The target is an SH3 domain-containing protein from Rhodobacterales.

Target sequence: MQTYEVRVPHTRSYEDPISVKKGDRVFLSGEMDDWDGHIWLWAKASDGRQGWLPSAYFEQWTDWQSCDFSMNTLELTCQIGSVLTATDEKFGWLLCHSGQGDINYDEKGWVPKRCLTLLGQ

Starting binder: SPLDSFKKMFEKFLNKYKKYMSDEVEKVAEKIKNGEEPTDEEVKAAADTLPDKVATMFLALVAKYKKLLAKARQ

Backbone model:
């Protein structure tokens, strides 16, 4: 568990992004994008939510595919100078928790690692 | 088949970025169309003709093709 300071503000890209659980099926359109050297695939879940999923999770990059992984792609909107706790790192993103999450709810989401500066370690 | 679906995906990519097509890229594309494996040298030469972001996606597509091709030959 590591603590970071936000050096570049981040605004979530999607208000209701794709979220999948192991065993879910998604349709991969074949559309792709490069983010910081990582390839992402455009996916649509059966509940209608859409978003980018890491290509590394898929052997085939088109048509209906089963997920053997779980991933919530919700990003965390955060301001410069905020201090966040990171609990996971994937594909150039950190899964961050706000300092206020434990008071009323656990607010967490993905933040690009390049927006963050490691504190005290 | 996985290779047929991949070839459709690859053709869409080539069409989207057709203004960057070079002889080097076309050479790799023809090999993929014919079910052949491009050499590392051919792939590097093609990637070197593309803008950085397009080259990254192109390299990922070729790497995926090689994996699917190897699996299909088993």
């Amino acid at each position: 568990m590591q603590t970071y300071e936000v050096r570049v503000p981040h605004t979530r890209s999607y208000e209701d992004p794709i979220s999948v659980k192991k065993g879910d099926r998604v349709f991969l359109s074949g559309e792709m994008d490069d983010w910081d050297g990582h390839i992402w695939l455009w996916a649509k879940a059966s509940d209608g939510r859409q978003g980018w999923l890491p290509s590394a999770y898929f052997e085939q990059w088109t048509d209906w595919q089963s997920c053997d992984f779980s991933m919530n792609t919700l990003e965390l909107t955060c301001q410069i100078g905020s201090v966040l706790t990171a609990t996971d790192e994937k594909f150039g993103w950190l899964l961050c928790h706000s300092g206020q999450g434990d008071i009323n709810y656990d607010e967490k989401g993905w933040v690009p690692k390049r927006c963050l500066t490691l504190l005290g370690q | 088949s996985p290779l047929d679906s991949f070839k459709k995906m690859f053709e869409k990519f080539l069409n989207k970025y057709k203004k960057y097509m070079s002889d080097e890229v076309e050479k790799v594309a023809e090999k993929i169309k014919n079910g052949e494996e491009p050499t590392d040298e051919e792939v590097k030469a093609a990637a070197d003709t593309l803008p950085d972001k397009v080259a990254t996606m192109f390299l990922a597509l070729v790497a995926k093709y090689k994996k699917l091709l190897a699996k299909a030959r088993q």

All structures and binding effects here are computed, not measured.

## Round 1

Q: Binder M9 rests against target G30, W61 and T62, while binder K64 touches W61 and hydrogen-bonds to the target backbone at F58 and E59. What do M9->L and K64->R do?

A: The variant ranks far lower. Leucine loses T62, and arginine gains a salt bridge to E59 but drops the F58 bond. Branched leucine may fit less well than flexible methionine, though either mutation could be responsible.

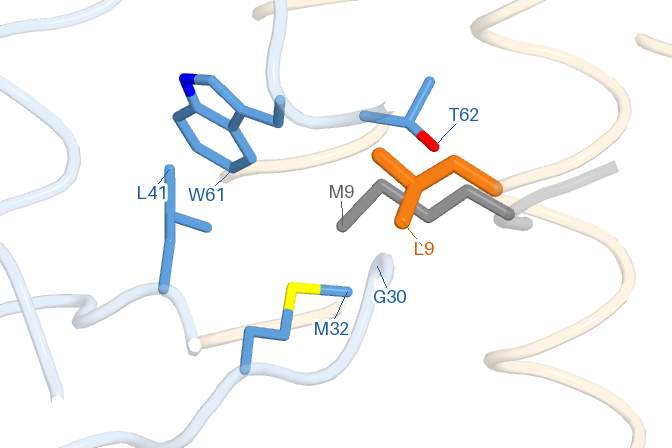
M9->L near target G30, W61 and T62, with old side chains gray, new ones orange and target residues blue. Throughout, dashed lines are the polar contacts of just the one model drawn; the text goes by what most predictions agree on, which may be fewer bonds.

## Round 2

Q: Binder V43, in helix 3, has no steady target contact. What happens when V43->T accompanies K64->Q, at the helix 4 lysine that bonds to the target backbone?

A: The predicted effect is positive, and this becomes the parent sequence. T43 makes no steady contact, while Q64 keeps target W61 and the E59 backbone bond. A neutral amide may supply that bond without the cost of partly burying a charge, but the mutations are not tested separately.

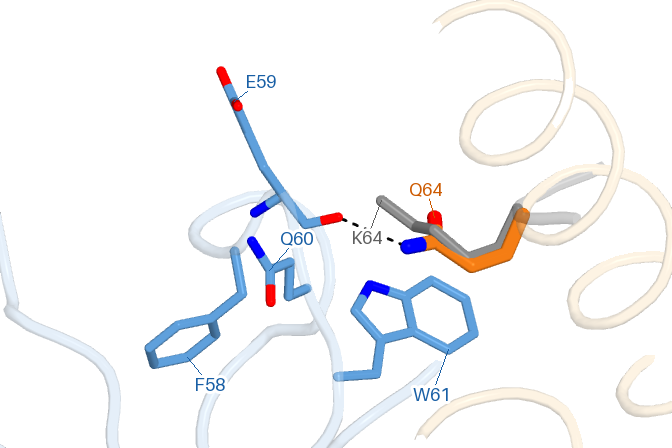
K64->Q beside target F58, E59, Q60 and W61.

## Round 3

Q: In binder helix 1, S5 hydrogen-bonds to target D63 and M9 lies against G30, W61 and T62. How do S5->A and M9->I fare?

A: They score far below the parent sequence. Isoleucine keeps methionine's partners, but alanine has no hydroxyl for D63. The lost bond or isoleucine's stiffer shape could explain the drop.

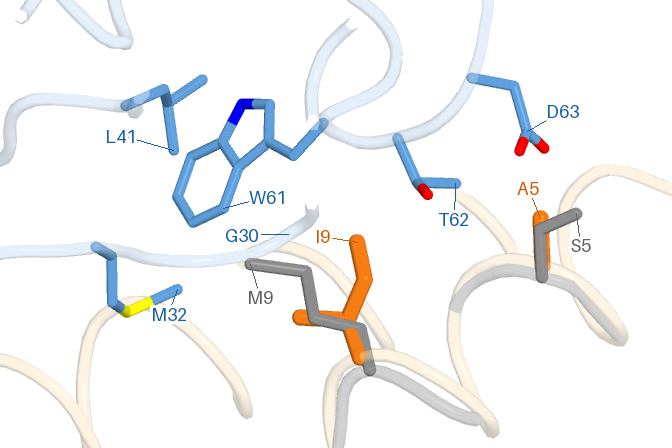
S5->A and M9->I with target G30, W61, T62 and D63.

## Round 4

Q: Binder P2 leans on target Q60, and binder Q64 bonds to the E59 backbone. What follows from P2->S with Q64->M?

A: The pair ranks much worse. Serine only grazes Q60, and methionine touches target W61 without the hydrogen bond. A new salt bridge from binder K16 to target E31 apparently cannot compensate.

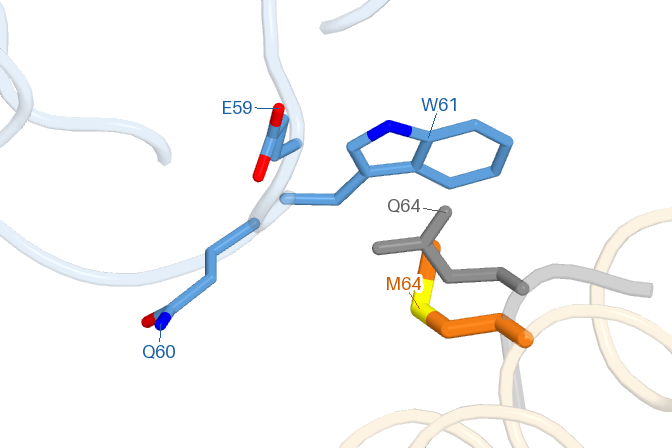
Q64->M near target E59, Q60 and W61.

## Round 5

Q: Binder L61 sits against target M32 and W61. What if L61->F joins P2->D, at the proline touching target Q60?

A: The predicted effect is strongly negative. The binder shifts, aspartate hardly reaches Q60, and phenylalanine keeps only M32. The rigid ring may fit poorly in leucine's place.

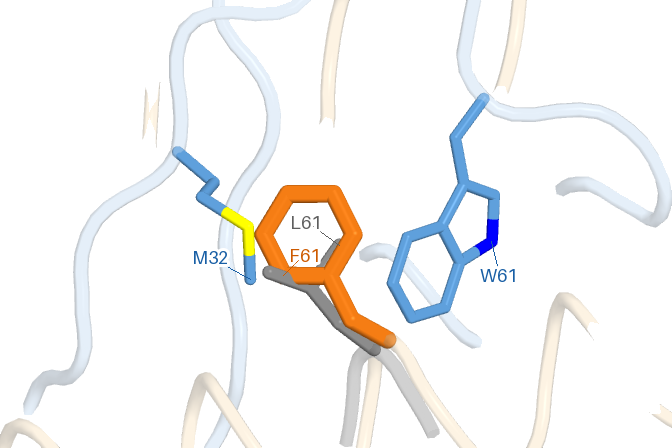
L61->F beside target M32 and W61.

## Round 6

Q: Binder L61 and Q64 both touch target W61, with L61 also meeting M32 and Q64 the E59 backbone. What do L61->A and Q64->E bring?

A: This variant ranks lower. Alanine scarcely reaches M32 or W61, and glutamate keeps W61 but loses the backbone bond. Glutamate lacks glutamine's hydrogen-bond donor and may also be repelled by E59.

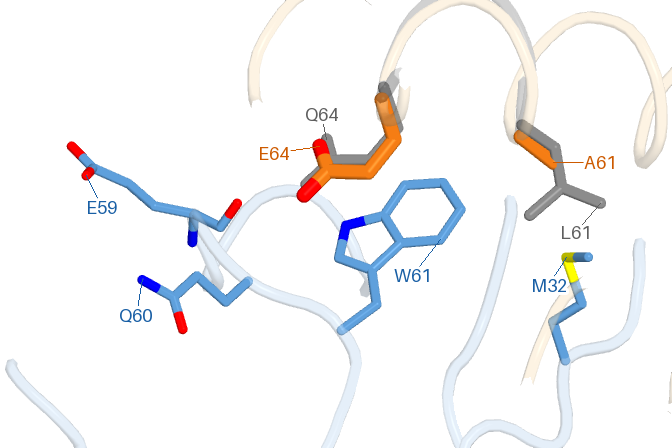
L61->A and Q64->E with target M32, E59 and W61.

## Round 7

Q: Binder M9 contacts target G30, W61 and T62, whereas binder L68 just brushes E59. How do M9->P and L68->I compare with the parent sequence?

A: They rank far worse, and no reliable bound arrangement emerges. Proline lacks the backbone NH that a helix needs, so it plausibly disrupts helix 1.

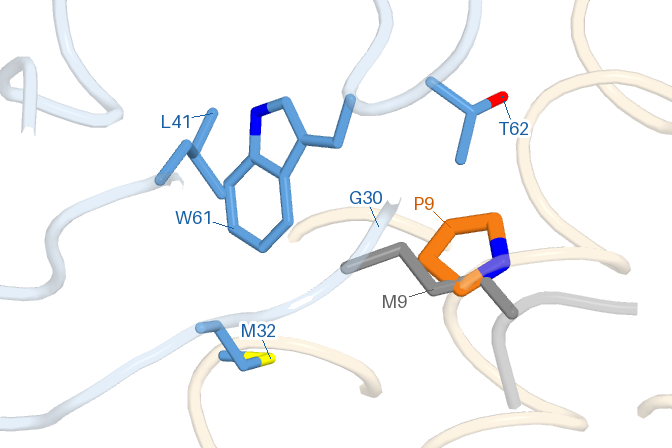
M9->P near target G30, W61 and T62.

## Round 8

Q: Binder F13 and L68 only graze target M32 and E59, respectively. What is the effect of F13->W with L68->Y?

A: It is predicted to be roughly neutral, and the parent sequence stays. W13 settles against M32, while Y68 meets target Q60 and bonds to the W61 backbone. Binder A60 and L61 both lose target W61, however, so gains at the edge may be offset in the center.

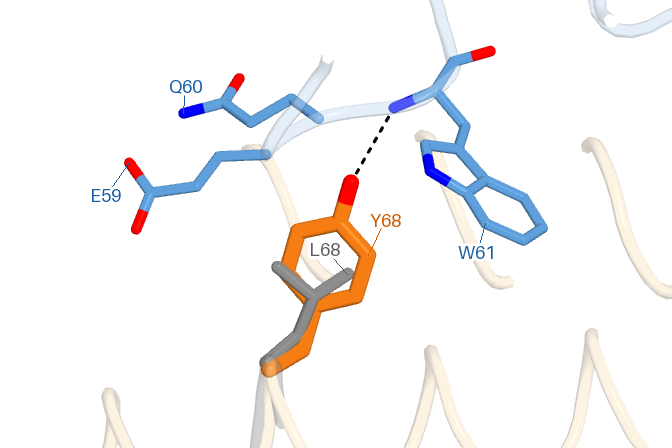
L68->Y beside target E59, Q60 and W61.

## Round 9

Q: What if L61->V, at the binder's contact with target M32 and W61, is paired with Q64->E, at its bond to the E59 backbone?

A: The variant scores far below the parent sequence. Valine keeps only M32, and glutamate again loses the bond. Round 6 shares Q64->E and falls less, so valine appears worse than alanine here, perhaps because it suits a helix less well.

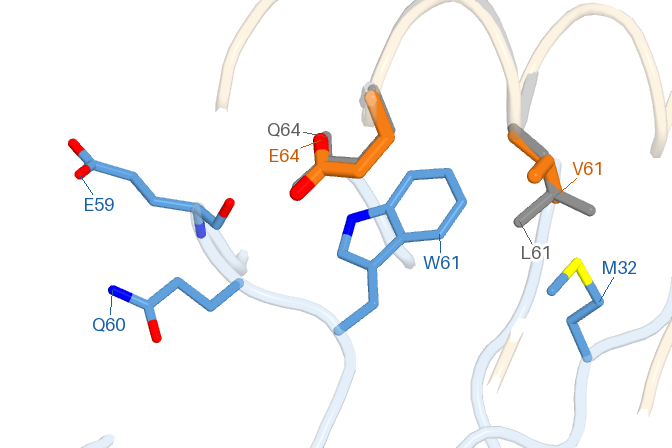
L61->V and Q64->E with target M32, E59 and W61.

## Round 10

Q: Binder K53 forms a salt bridge with target D33 and touches D34, while binder Q64 engages E59 and W61. How do K53->R and Q64->G turn out?

A: They are predicted to be strongly deleterious. Arginine preserves lysine's contacts, but glycine holds none, and binder A60 and L61 lose target I39 and W61, respectively. Glycine is the likelier cause, since it removes a side chain and loosens helices.

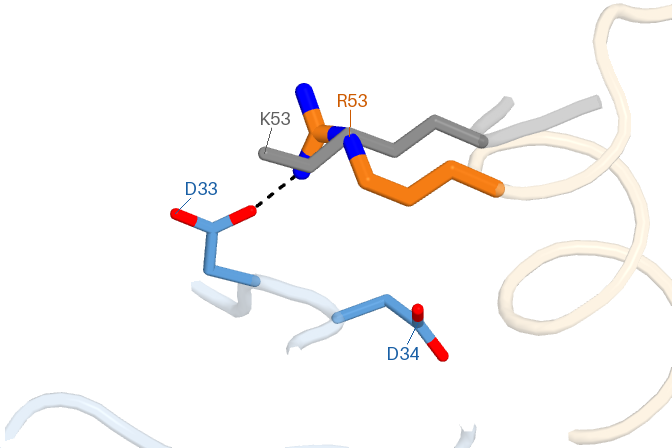
K53->R near target D33 and D34.

## Round 11

Q: Binder M9 covers target G30, W61 and T62, and binder M57 lies on M32 and D33. What comes of M9->A plus M57->Q?

A: The design ranks much lower, with no dependable placement on the target. Shrinking one methionine and making the other polar probably removes too much hydrophobic contact.

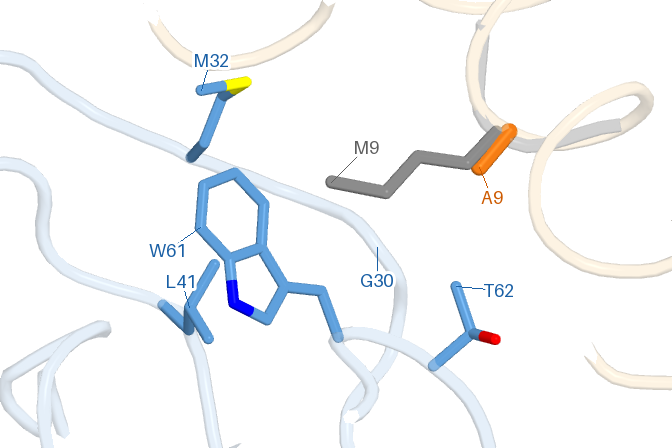
M9->A laid onto the parent sequence's pose, near target G30, W61 and T62.

## Round 12

Q: Binder S5 and Q64 hydrogen-bond to target D63 and the E59 backbone, respectively. What do S5->F and Q64->S do?

A: The predicted effect is strongly negative, and the binder's position becomes uncertain. Phenylalanine cannot replace serine's bond, and serine at 64 is probably too short to replace glutamine's.

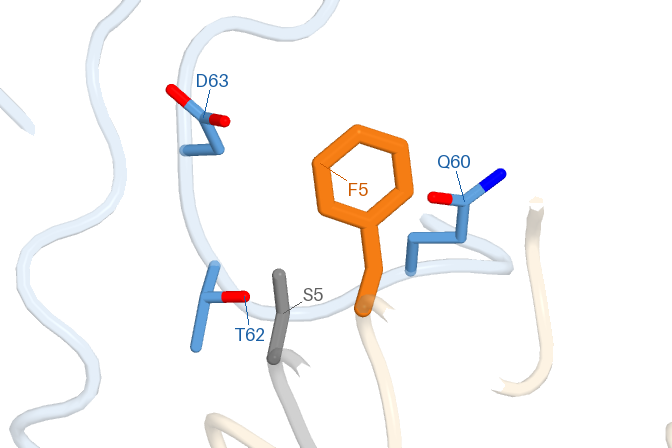
S5->F beside target Q60, T62 and D63.

## Round 13

Q: Binder T56 touches target D34, and binder Q64 meets E59 and W61. Where do T56->E and Q64->Y rank?

A: They rank worse. The binder moves, E56 barely reaches target G37, and Y64 touches Q60 and W61, bonding to the latter's backbone. Binder K16 gains target D33 and D34, but binder P2, S5 and M9 lose Q60, D63 and W61, respectively. Tyrosine's bulk or glutamate's charge near D34 may drive the move.

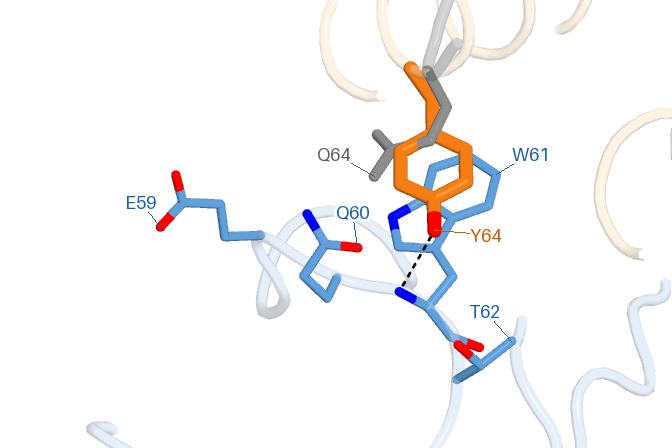
Q64->Y with target E59, Q60, W61 and T62.

## Round 14

Q: Binder L61 meets target M32 and W61, and binder Q64 meets W61 and the E59 backbone. What about L61->F with Q64->L?

A: The pair scores far below the parent sequence and yields no trustworthy complex. Phenylalanine may again fit poorly, and leucine's side chain cannot form a hydrogen bond.

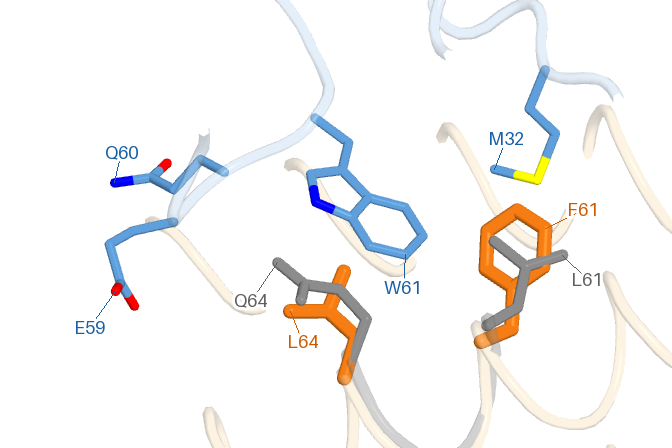
L61->F and Q64->L near target M32, E59 and W61.

## Round 15

Q: Binder A60 nestles against target I39 and W61, and binder L61 against M32 and W61. How do A60->F and L61->Y fare?

A: They are predicted to be highly deleterious, leaving the bound arrangement unresolved. Neighboring aromatic rings probably crowd a surface that accommodates alanine and leucine.

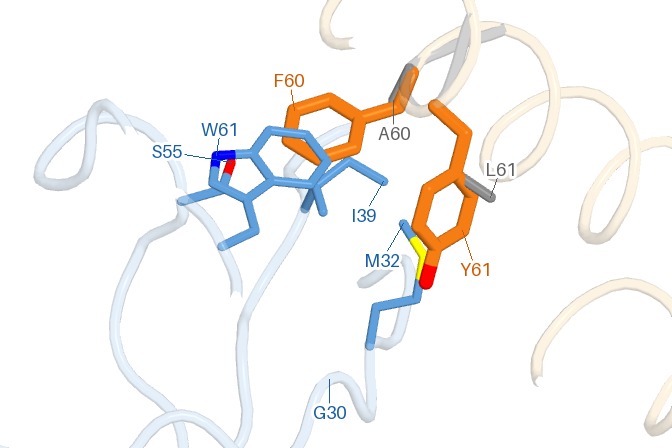
A60->F and L61->Y laid onto the parent sequence's pose, near target M32, I39 and W61.

## Round 16

Q: Neither binder K12, in helix 1, nor E26, in helix 2, has a steady target contact. What do K12->Q and E26->L change?

A: The variant ranks higher and becomes the parent sequence. Q12 only brushes target S29 and L26 has no steady contact, so the interface does not explain the gain.

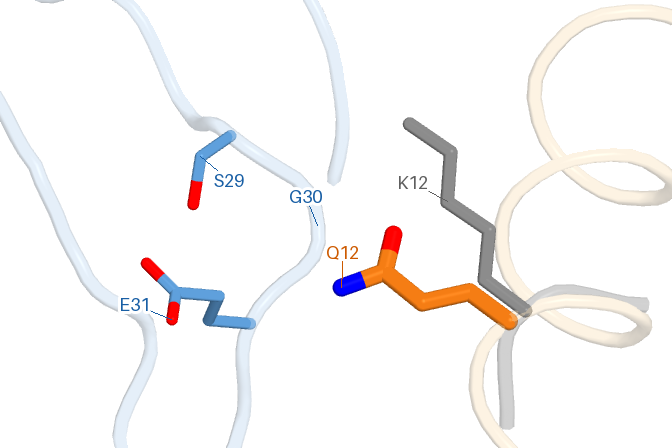
K12->Q beside target S29, G30 and E31.

## The resulting design

The best design carries K12->Q, E26->L, V43->T and K64->Q. It ranks far higher than the start, and its interface is predicted with confidence.

Final binder: SPLDSFKKMFEQFLNKYKKYMSDEVLKVAEKIKNGEEPTDEETKAAADTLPDKVATMFLALVAQYKKLLAKARQ

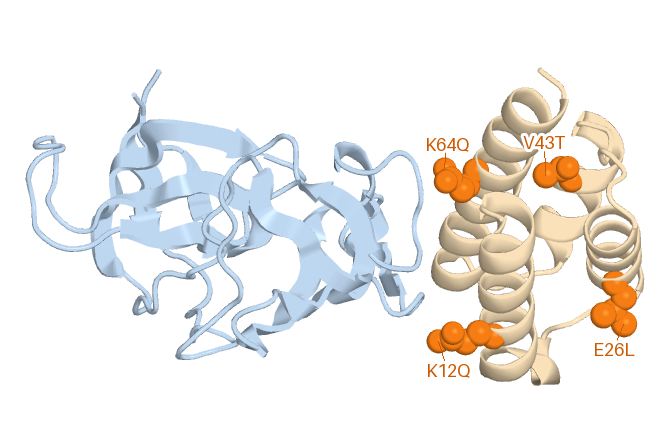
The final complex, with the target pale blue, the binder pale orange and the mutated side chains as orange spheres.

## What this target wants

Because mutations come in pairs, individual preferences remain inferences. The predictions favor a hydrophobic center on target M32, I39 and W61, supplied by binder helices 1 and 4. That means flexible methionines at binder positions 9 and 57, a small alanine at 60 and leucine at 61.

Around this center, they favor glutamine at binder position 64, which lies on target W61 and bonds to the E59 backbone. The best design also keeps S5's hydroxyl for target D63, P2 against Q60, T56 against D34, and the positive charges of K53 and K71 for D33 and E59.

The predictions argue against proline within helix 1, glycine within helix 4, replacing M9, aromatic or smaller residues at binder position 61, and giving up Q64's backbone bond. Extra contacts at the edge bring no predicted benefit when existing ones are lost.